This site poses a mixed problem. Part of it is oily, so a binder has to bury greasy side chains there. Around that lie charged and polar residues, which pay a price if they are covered without a partner, and loops whose exposed backbone offers hydrogen bonds to anything that can reach them. A good binder has to answer all three at once.

The target is Gsl1434, a bacterial protein. The binder is a nanobody, a single antibody domain that makes contact mostly through three loops, CDR1, CDR2 and CDR3. Nothing here has been tested at the bench: the structures and the effects alike are computed predictions.

The target chain reads: MLEYILEFPEQLAGKTPDEIARMIGELPVGWQTETLRKGSKKGQGWVLREYNLEGQPTGRMIRWHPGGGRHGPQPYWRVNTFNGKSDIIC
The starting nanobody reads: EVQLVESGGGLVQPGGSLRLSCAASGFTIYDYDMSWVRQAPGKGLEWVSYIIAFLDVGNYADSVKGRFTISRDNSKNTLYLQMNSLRAEDTASYYCARRGRGGRYGAVWGQGTLVTVSS

Numbers simply count along each chain, not by an antibody scheme. In the starting model, CDR2 does most of the greasy work. Ile52 and Leu55 lie against the target's Trp46, and Val57 sits by the target's Ala21. In CDR3, Arg99 hydrogen-bonds to the target's backbone at Leu27 and Pro28, while Arg104 forms a salt bridge with the target's Glu26. This is our first template.

We begin with a triple mutant: tryptophan in place of Phe54, isoleucine in place of Leu55, and glycine in place of Arg101. In the template, Phe54 covers target Thr33, Glu34 and Thr35, Leu55 touches target Pro17, Asp18 and Trp46, and Arg101 in CDR3 lies on target Tyr51. The mutant is inferior by the score, so the template stays. The model doesn't settle on a binding pose, so there are no new contacts to read. Glycine has no side chain to offer Tyr51, which may contribute, but three swaps came together and none can be blamed alone.

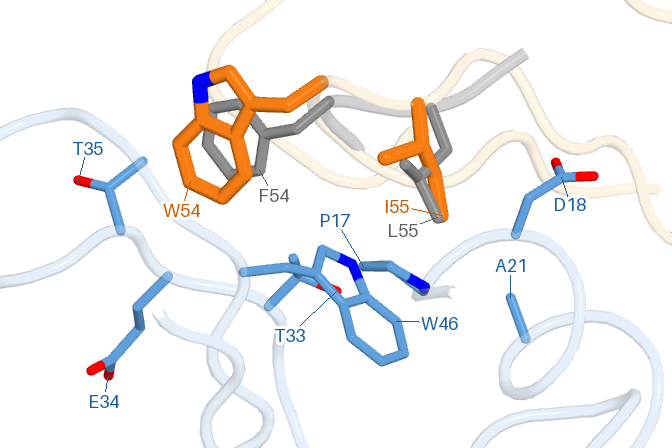
Tryptophan in place of Phe54 and isoleucine in place of Leu55, old side chains gray and new ones orange, with target residues including Thr33, Glu34 and Trp46 in blue. The close-ups each come from a single predicted structure, whose polar contacts are dashed; the text counts only contacts that most of the models share.

Next, a single swap at the far end of CDR2: asparagine in place of Val57. Valine here nestles against target Asp18, Ala21 and Arg22. Predicted affinity falls, and the template is kept. The mutant's pose is uncertain, but a likely reason is that a polar amide gives up the greasy contact valine makes with Ala21.

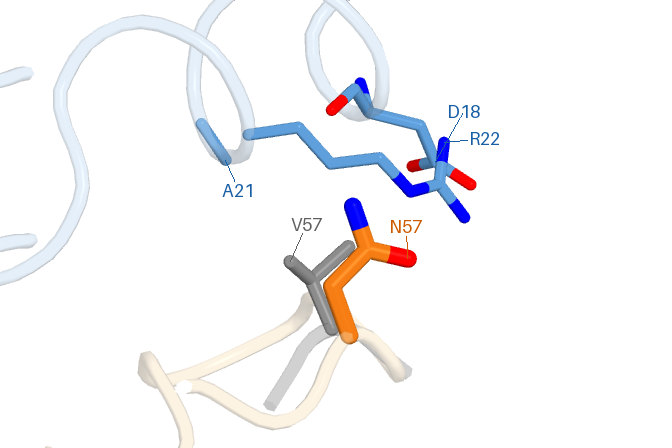
Asparagine in place of Val57, laid onto the template's pose, with target Asp18, Ala21 and Arg22.

The next mutant carries tyrosine in place of Asp33, isoleucine in place of Arg101, and lysine in place of Arg104. Asp33, in CDR1, hydrogen-bonds to target Thr33; Arg101 rests on target Tyr51; Arg104 pairs with target Glu26. This one comes out behind in the prediction, and the template stands. Again no reliable pose emerges. Lysine keeps the positive charge at 104, so lost charge there is not an obvious culprit, and the three swaps can't be separated.

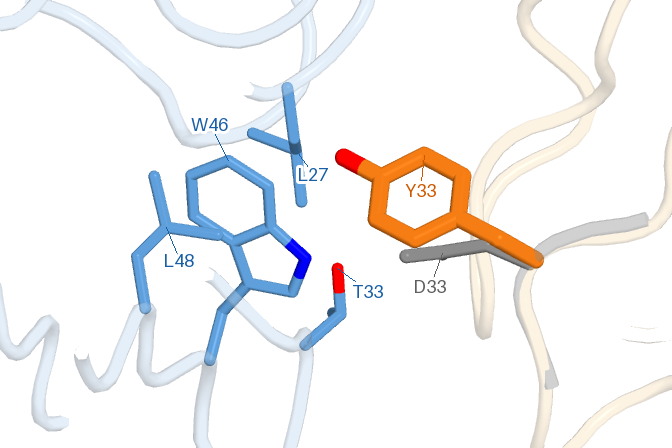
Tyrosine in place of Asp33, laid onto the template's pose, with target Leu27, Thr33, Trp46 and Leu48.

Now take tyrosine in place of Phe54, tyrosine in place of Asn59, and glutamate in place of Arg99. Phe54 covers the Thr33 to Thr35 stretch of the target, Asn59 at the end of CDR2 sits on target Gly25, and Arg99 holds the backbone of target Leu27 and Pro28. The mutant is predicted to bind more weakly, and nothing is carried forward. Its contacts can't be read with confidence. Glutamate reverses the charge close to the target's own Glu26, a plausible source of repulsion, though the two tyrosines may matter as well.

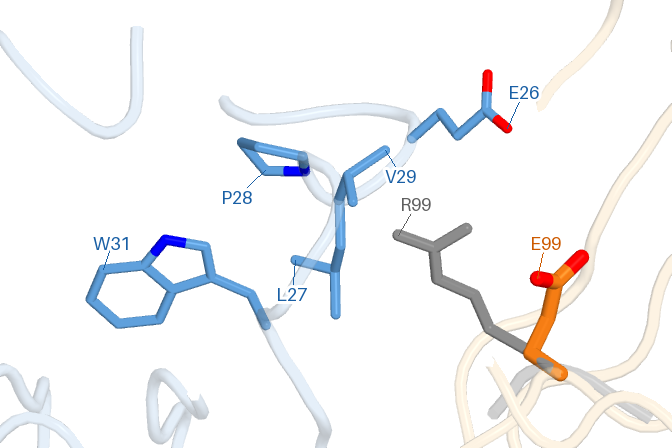
Glutamate in place of Arg99, laid onto the template's pose, with target Glu26, Leu27, Pro28, Val29 and Trp31.

What does Arg99 contribute by itself? Here leucine in place of Arg99 is the only swap, so the two backbone hydrogen bonds and the contact with target Leu27 are all that is directly at stake. The result is a plain predicted loss, and arginine remains in the template. The pose is unclear, but leucine's side chain cannot hydrogen-bond, which probably accounts for much of the cost.

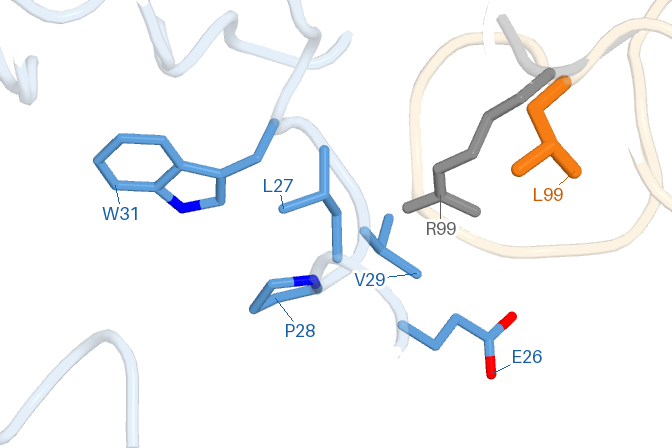
Leucine in place of Arg99, laid onto the template's pose, with target Glu26, Leu27, Pro28, Val29 and Trp31.

Another triple follows: glutamine in place of Val57, methionine in place of Arg99, and phenylalanine in place of Gly102. We have met the first two positions; Gly102, in CDR3, only grazes target Val29 and Gly30. By the score, this mutant is inferior, and the template does not change. No dependable contacts are modelled. Methionine, like leucine, lacks a side chain that can replace arginine's hydrogen bonds, but the other swaps keep that from being a clean test.

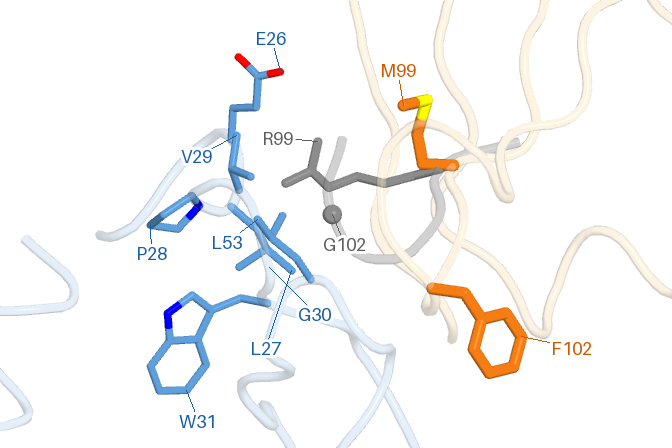
Methionine in place of Arg99 and phenylalanine in place of Gly102, laid onto the template's pose, with target residues including Leu27, Pro28, Val29 and Gly30.

Then comes proline in place of Ala53, glycine in place of Phe54, and lysine in place of Arg99. Ala53 is a small CDR2 residue against target Thr33, and Phe54 beside it covers target Thr33, Glu34 and Thr35. Predicted affinity falls once more, leaving the template as it was. The model gives no trustworthy pose. Glycine removes the whole aromatic ring at 54, a likely cost, yet its share can't be split from the others.

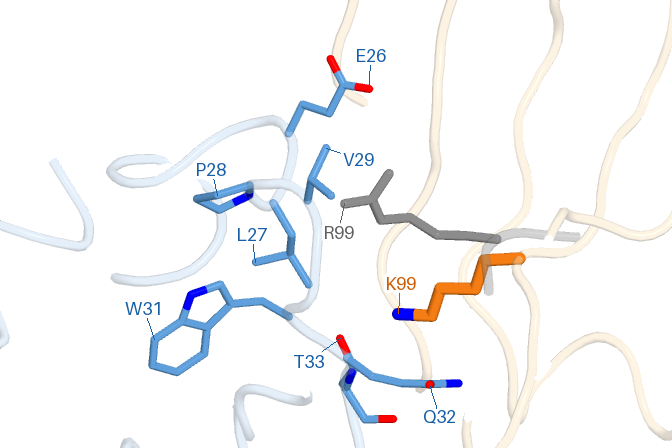
Lysine in place of Arg99, laid onto the template's pose, with target residues including Leu27, Pro28, Trp31 and Gln32.

Back to a single swap, asparagine in place of Arg101. The arginine lies along target Tyr51. The mutant comes out behind in the prediction, so arginine stays. With no settled pose, the contacts do not explain the loss; asparagine's shorter reach is one possibility.

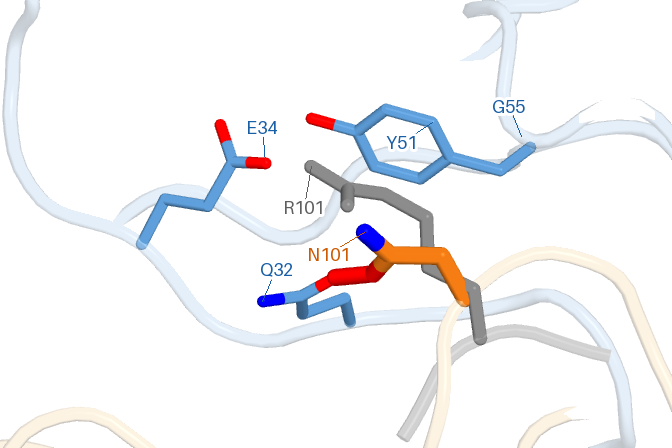
Asparagine in place of Arg101, with target Gln32, Glu34, Tyr51 and Gly55.

We return to the middle of CDR2 for phenylalanine in place of Ile52. Isoleucine touches target Ala21 and Trp46. The mutant is far superior by the score, and Phe52 enters the template. The ring keeps both old contacts and adds target Ile24, Gly25 and Leu27. Nearby, Asp33 and Asn59 gain hydrogen bonds to the target's backbone, at Thr33 and Gly25 respectively, and Tyr50 now meets Leu27. The likely reason is size: a larger greasy side chain covers more of this oily patch.

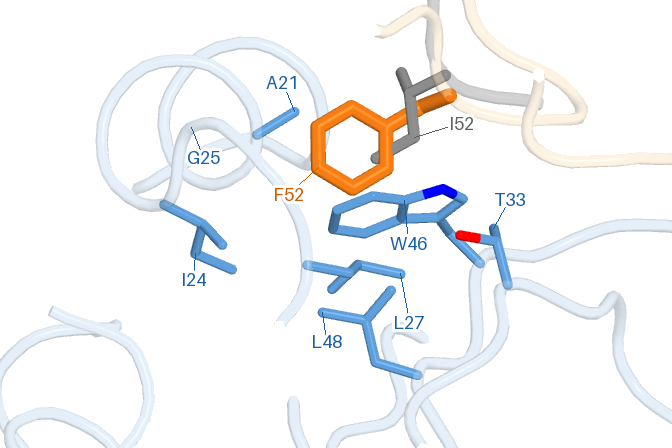
Phenylalanine in place of Ile52, with target residues including Ala21, Ile24, Leu27 and Trp46.

On this new template we try isoleucine in place of Tyr50, histidine in place of Arg104, and aspartate in place of Ala107. Tyr50, in CDR2, touches target Glu26 and Leu27. Arg104 has its salt bridge with Glu26 and also contacts Val29; Ala107, late in CDR3, has no steady target contact. The mutant is predicted to bind more tightly, and all three swaps are carried forward. Ile50 keeps Leu27, His104 merely brushes Val29, and Asp107 still touches nothing steadily. Arg99 gives up its own salt bridge with Glu26 but adds the backbone of target Trp31 and the side of Gln32. That stronger hold by Arg99 may explain the gain, though which swap deserves credit is unknown.

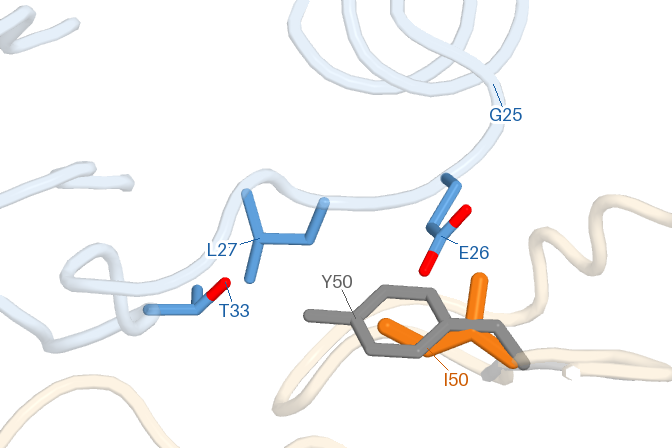
Isoleucine in place of Tyr50, with target Gly25, Glu26, Leu27 and Thr33.

Position 101 comes up again, now with glutamine in place of Arg101. In the current template this arginine rests on target Tyr51 and Gly55, its backbone hydrogen-bonds to target Gln32, and its charge lies close to the target's Arg37. The prediction shows essentially no change, so the template is retained. Gln101 makes only slight contact with Gln32. Lost contact may be offset by relief from the neighboring like charge.

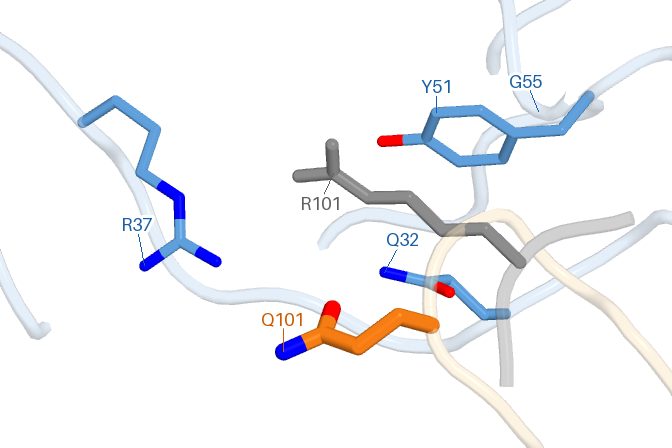
Glutamine in place of Arg101, with target Gln32, Arg37, Tyr51 and Gly55.

In CDR1, the swap is tyrosine in place of Asp33, this time alone. The aspartate touches target Leu27 and Thr33, and hydrogen-bonds to Thr33 through both its side chain and its backbone. Predicted affinity holds level, and aspartate stays. Tyr33 drops Thr33 and hydrogen-bonds to the backbone of Leu27 instead. Elsewhere, Ile50 and Arg99 lose contact with Leu27, while Ala53 and Gly100 gain hydrogen bonds to Trp46 and Gln32. Gains and losses seem to cancel.

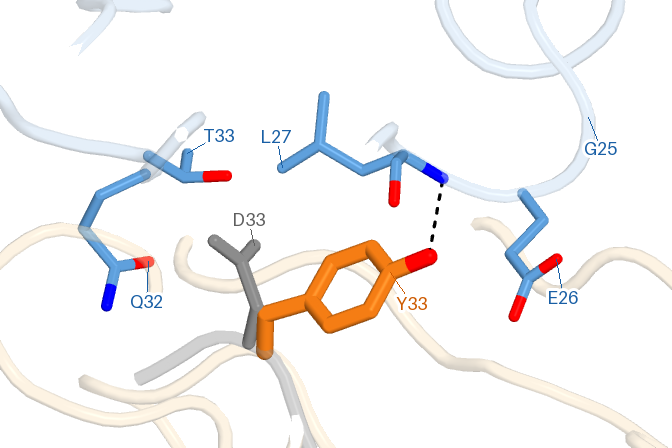
Tyrosine in place of Asp33, with target Gly25, Glu26, Leu27, Gln32 and Thr33.

The following mutant has glutamine in place of Asn59, valine in place of Arg99, and asparagine in place of Gly103. Asn59 hydrogen-bonds to the backbone of target Ala21 and Gly25, Arg99 to that of Leu27, Pro28 and Trp31, and Gly103 skims Val29 and Gly30. The mutant falls far behind in the prediction, and the template survives intact. The pose is lost. Valine cannot make arginine's hydrogen bonds, a probable part of the damage, but the swaps were made together.

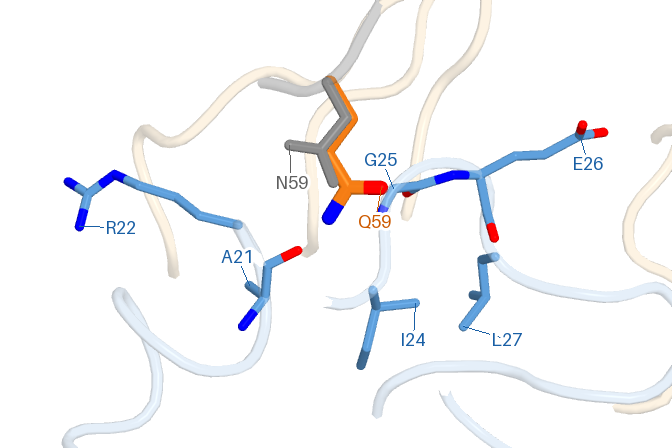
Glutamine in place of Asn59, laid onto the template's pose, with target residues including Ala21, Arg22, Gly25 and Leu27.

Now glutamine replaces Asp33, valine replaces Phe54, and arginine replaces Gly102. Asp33 serves target Leu27 and Thr33, Phe54 covers Thr33 to Thr35, and Gly102 lightly skirts the loop from Tyr51 to Gly55. There is a large predicted loss, so none of the three is kept. No firm contacts can be read. Valine covers less surface than phenylalanine, which may hurt, but no swap is isolated.

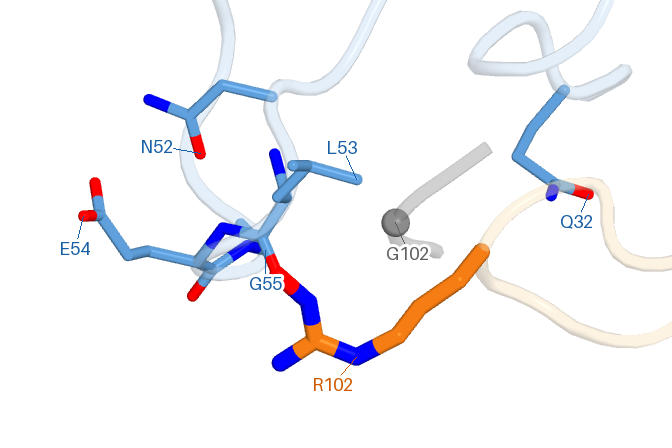
Arginine in place of Gly102, with target Gln32, Asn52, Leu53, Glu54 and Gly55.

CDR3 takes three swaps next: tyrosine in place of Gly102, leucine in place of Gly103, and glycine in place of Tyr105. All three old residues make only light contact, with the Tyr51 to Gly55 loop, with Val29 and Gly30, and with Glu26 respectively. By the score the mutant is far inferior, and the template holds. Tyr102 does reach target Gly55, but Leu103 and Gly105 find no steady partner. Asp33 loses Thr33, Ile50 loses Leu27, and Leu55 loses Asp18. The bulk added at 102 and 103 may disturb those better contacts.

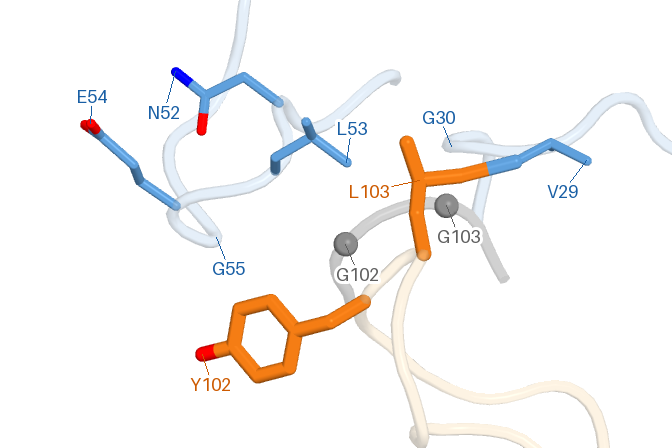
Tyrosine in place of Gly102 and leucine in place of Gly103, with target residues including Val29, Gly30, Leu53 and Gly55.

What if the ring at 52 grows? This mutant has tryptophan in place of Phe52, histidine in place of Phe54, and arginine in place of His104. Phe52 covers target Ala21, Leu27 and Trp46, Phe54 covers Thr33 to Thr35, and His104 lightly meets Val29. It is predicted to bind more weakly, and the template is unchanged. Trp52 actually adds Ile24 and Leu48, and Arg104 sits more firmly on Val29, but His54 keeps only Thr35. That lost cover is a likely cost, though not a proven one.

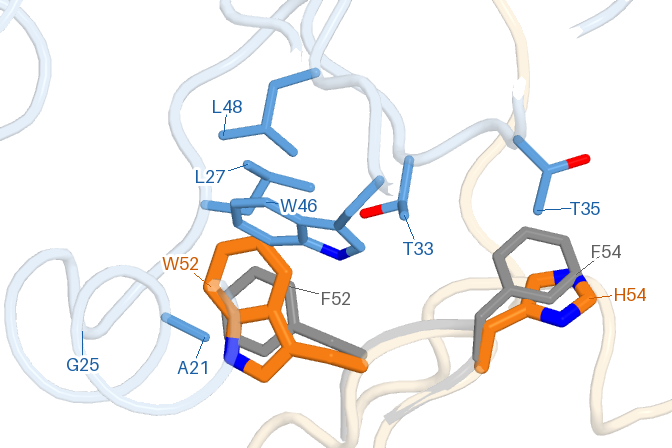
Tryptophan in place of Phe52 and histidine in place of Phe54, with target residues including Ala21, Leu27, Thr35 and Trp46.

A single swap in CDR2 puts methionine in place of Ala53, the small residue against target Thr33. Predicted affinity drops sharply, and alanine stays. Met53 touches both Thr33 and Glu34, but Phe54 loses those same two residues and Asp33 lets go of Leu27. The longer side chain probably crowds out its neighbors.

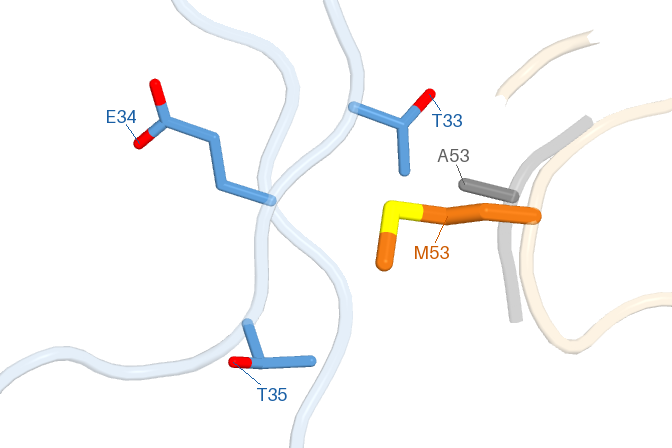
Methionine in place of Ala53, with target Thr33, Glu34 and Thr35.

Another mutant combines tyrosine in place of Phe52, valine in place of Ala53, and asparagine in place of Gly103. Phe52 sits on the oily patch of Ala21, Leu27 and Trp46, Ala53 on Thr33, and Gly103 near Val29 and Gly30. It comes out far behind in the prediction, and the template is not altered. No clear pose remains. Tyrosine brings a polar hydroxyl to a greasy site, a possible penalty, but the other two swaps cloud the reading.

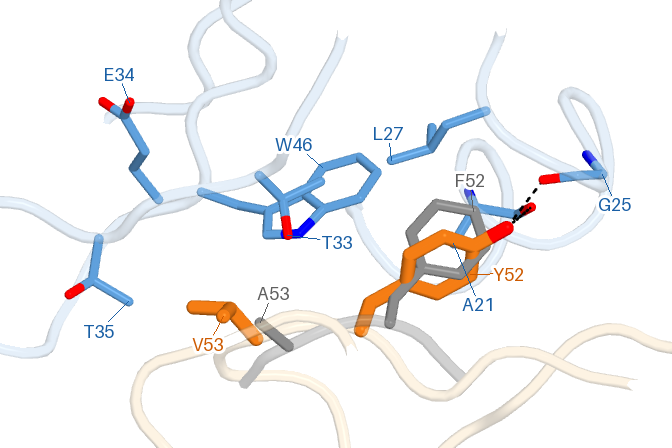
Tyrosine in place of Phe52 and valine in place of Ala53, with target residues including Ala21, Leu27, Thr33 and Trp46.

That leaves the template with Phe52, Ile50, His104 and Asp107 as the overall best, predicted to be far superior to the starting nanobody: EVQLVESGGGLVQPGGSLRLSCAASGFTIYDYDMSWVRQAPGKGLEWVSIIFAFLDVGNYADSVKGRFTISRDNSKNTLYLQMNSLRAEDTASYYCARRGRGGHYGDVWGQGTLVTVSS

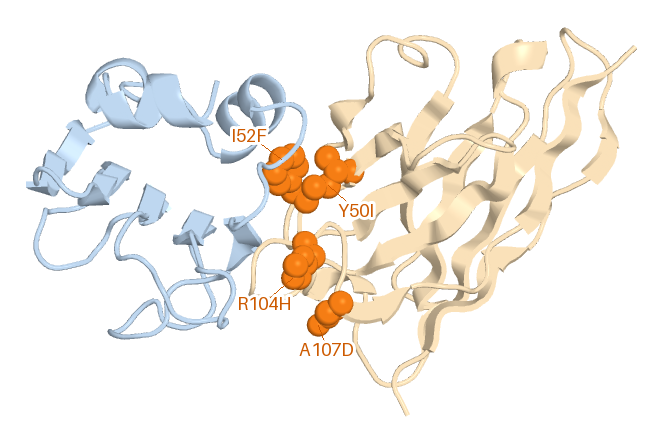
The whole final complex, target pale blue and binder pale orange, with the side chains that differ from the start as orange spheres.

So what does this target want from a binder? Above all, the predictions favor phenylalanine at 52, over the oily patch of target Ala21, Leu27 and Trp46. Tryptophan and tyrosine there appear only in losing combinations, so an aromatic ring alone is no guarantee. At 99 they favor arginine, which hydrogen-bonds to the target's backbone around Leu27; leucine alone loses, and glutamate, methionine, lysine and valine all sit in mutants that lose.

Around that core, small and greasy suits 57, where asparagine alone costs affinity in the prediction. Small also suits 53, where methionine alone costs a great deal. Phenylalanine looks best at 54, since all five replacements lose, but always in company. The same caution covers Leu55, Asn59, and the glycines at 102 and 103, where every change tried belongs to a losing group.

Some positions look more forgiving. Aspartate and tyrosine score alike at 33 in the improved template, as do arginine and glutamine at 101, although asparagine at 101 loses in the starting one. The salt bridge from Arg104 to Glu26 also seems dispensable, at least alongside Ile50 and Asp107. What the predictions advise against is polarity in the greasy contacts, bulk beside Phe54, and giving up Arg99's hold on the backbone.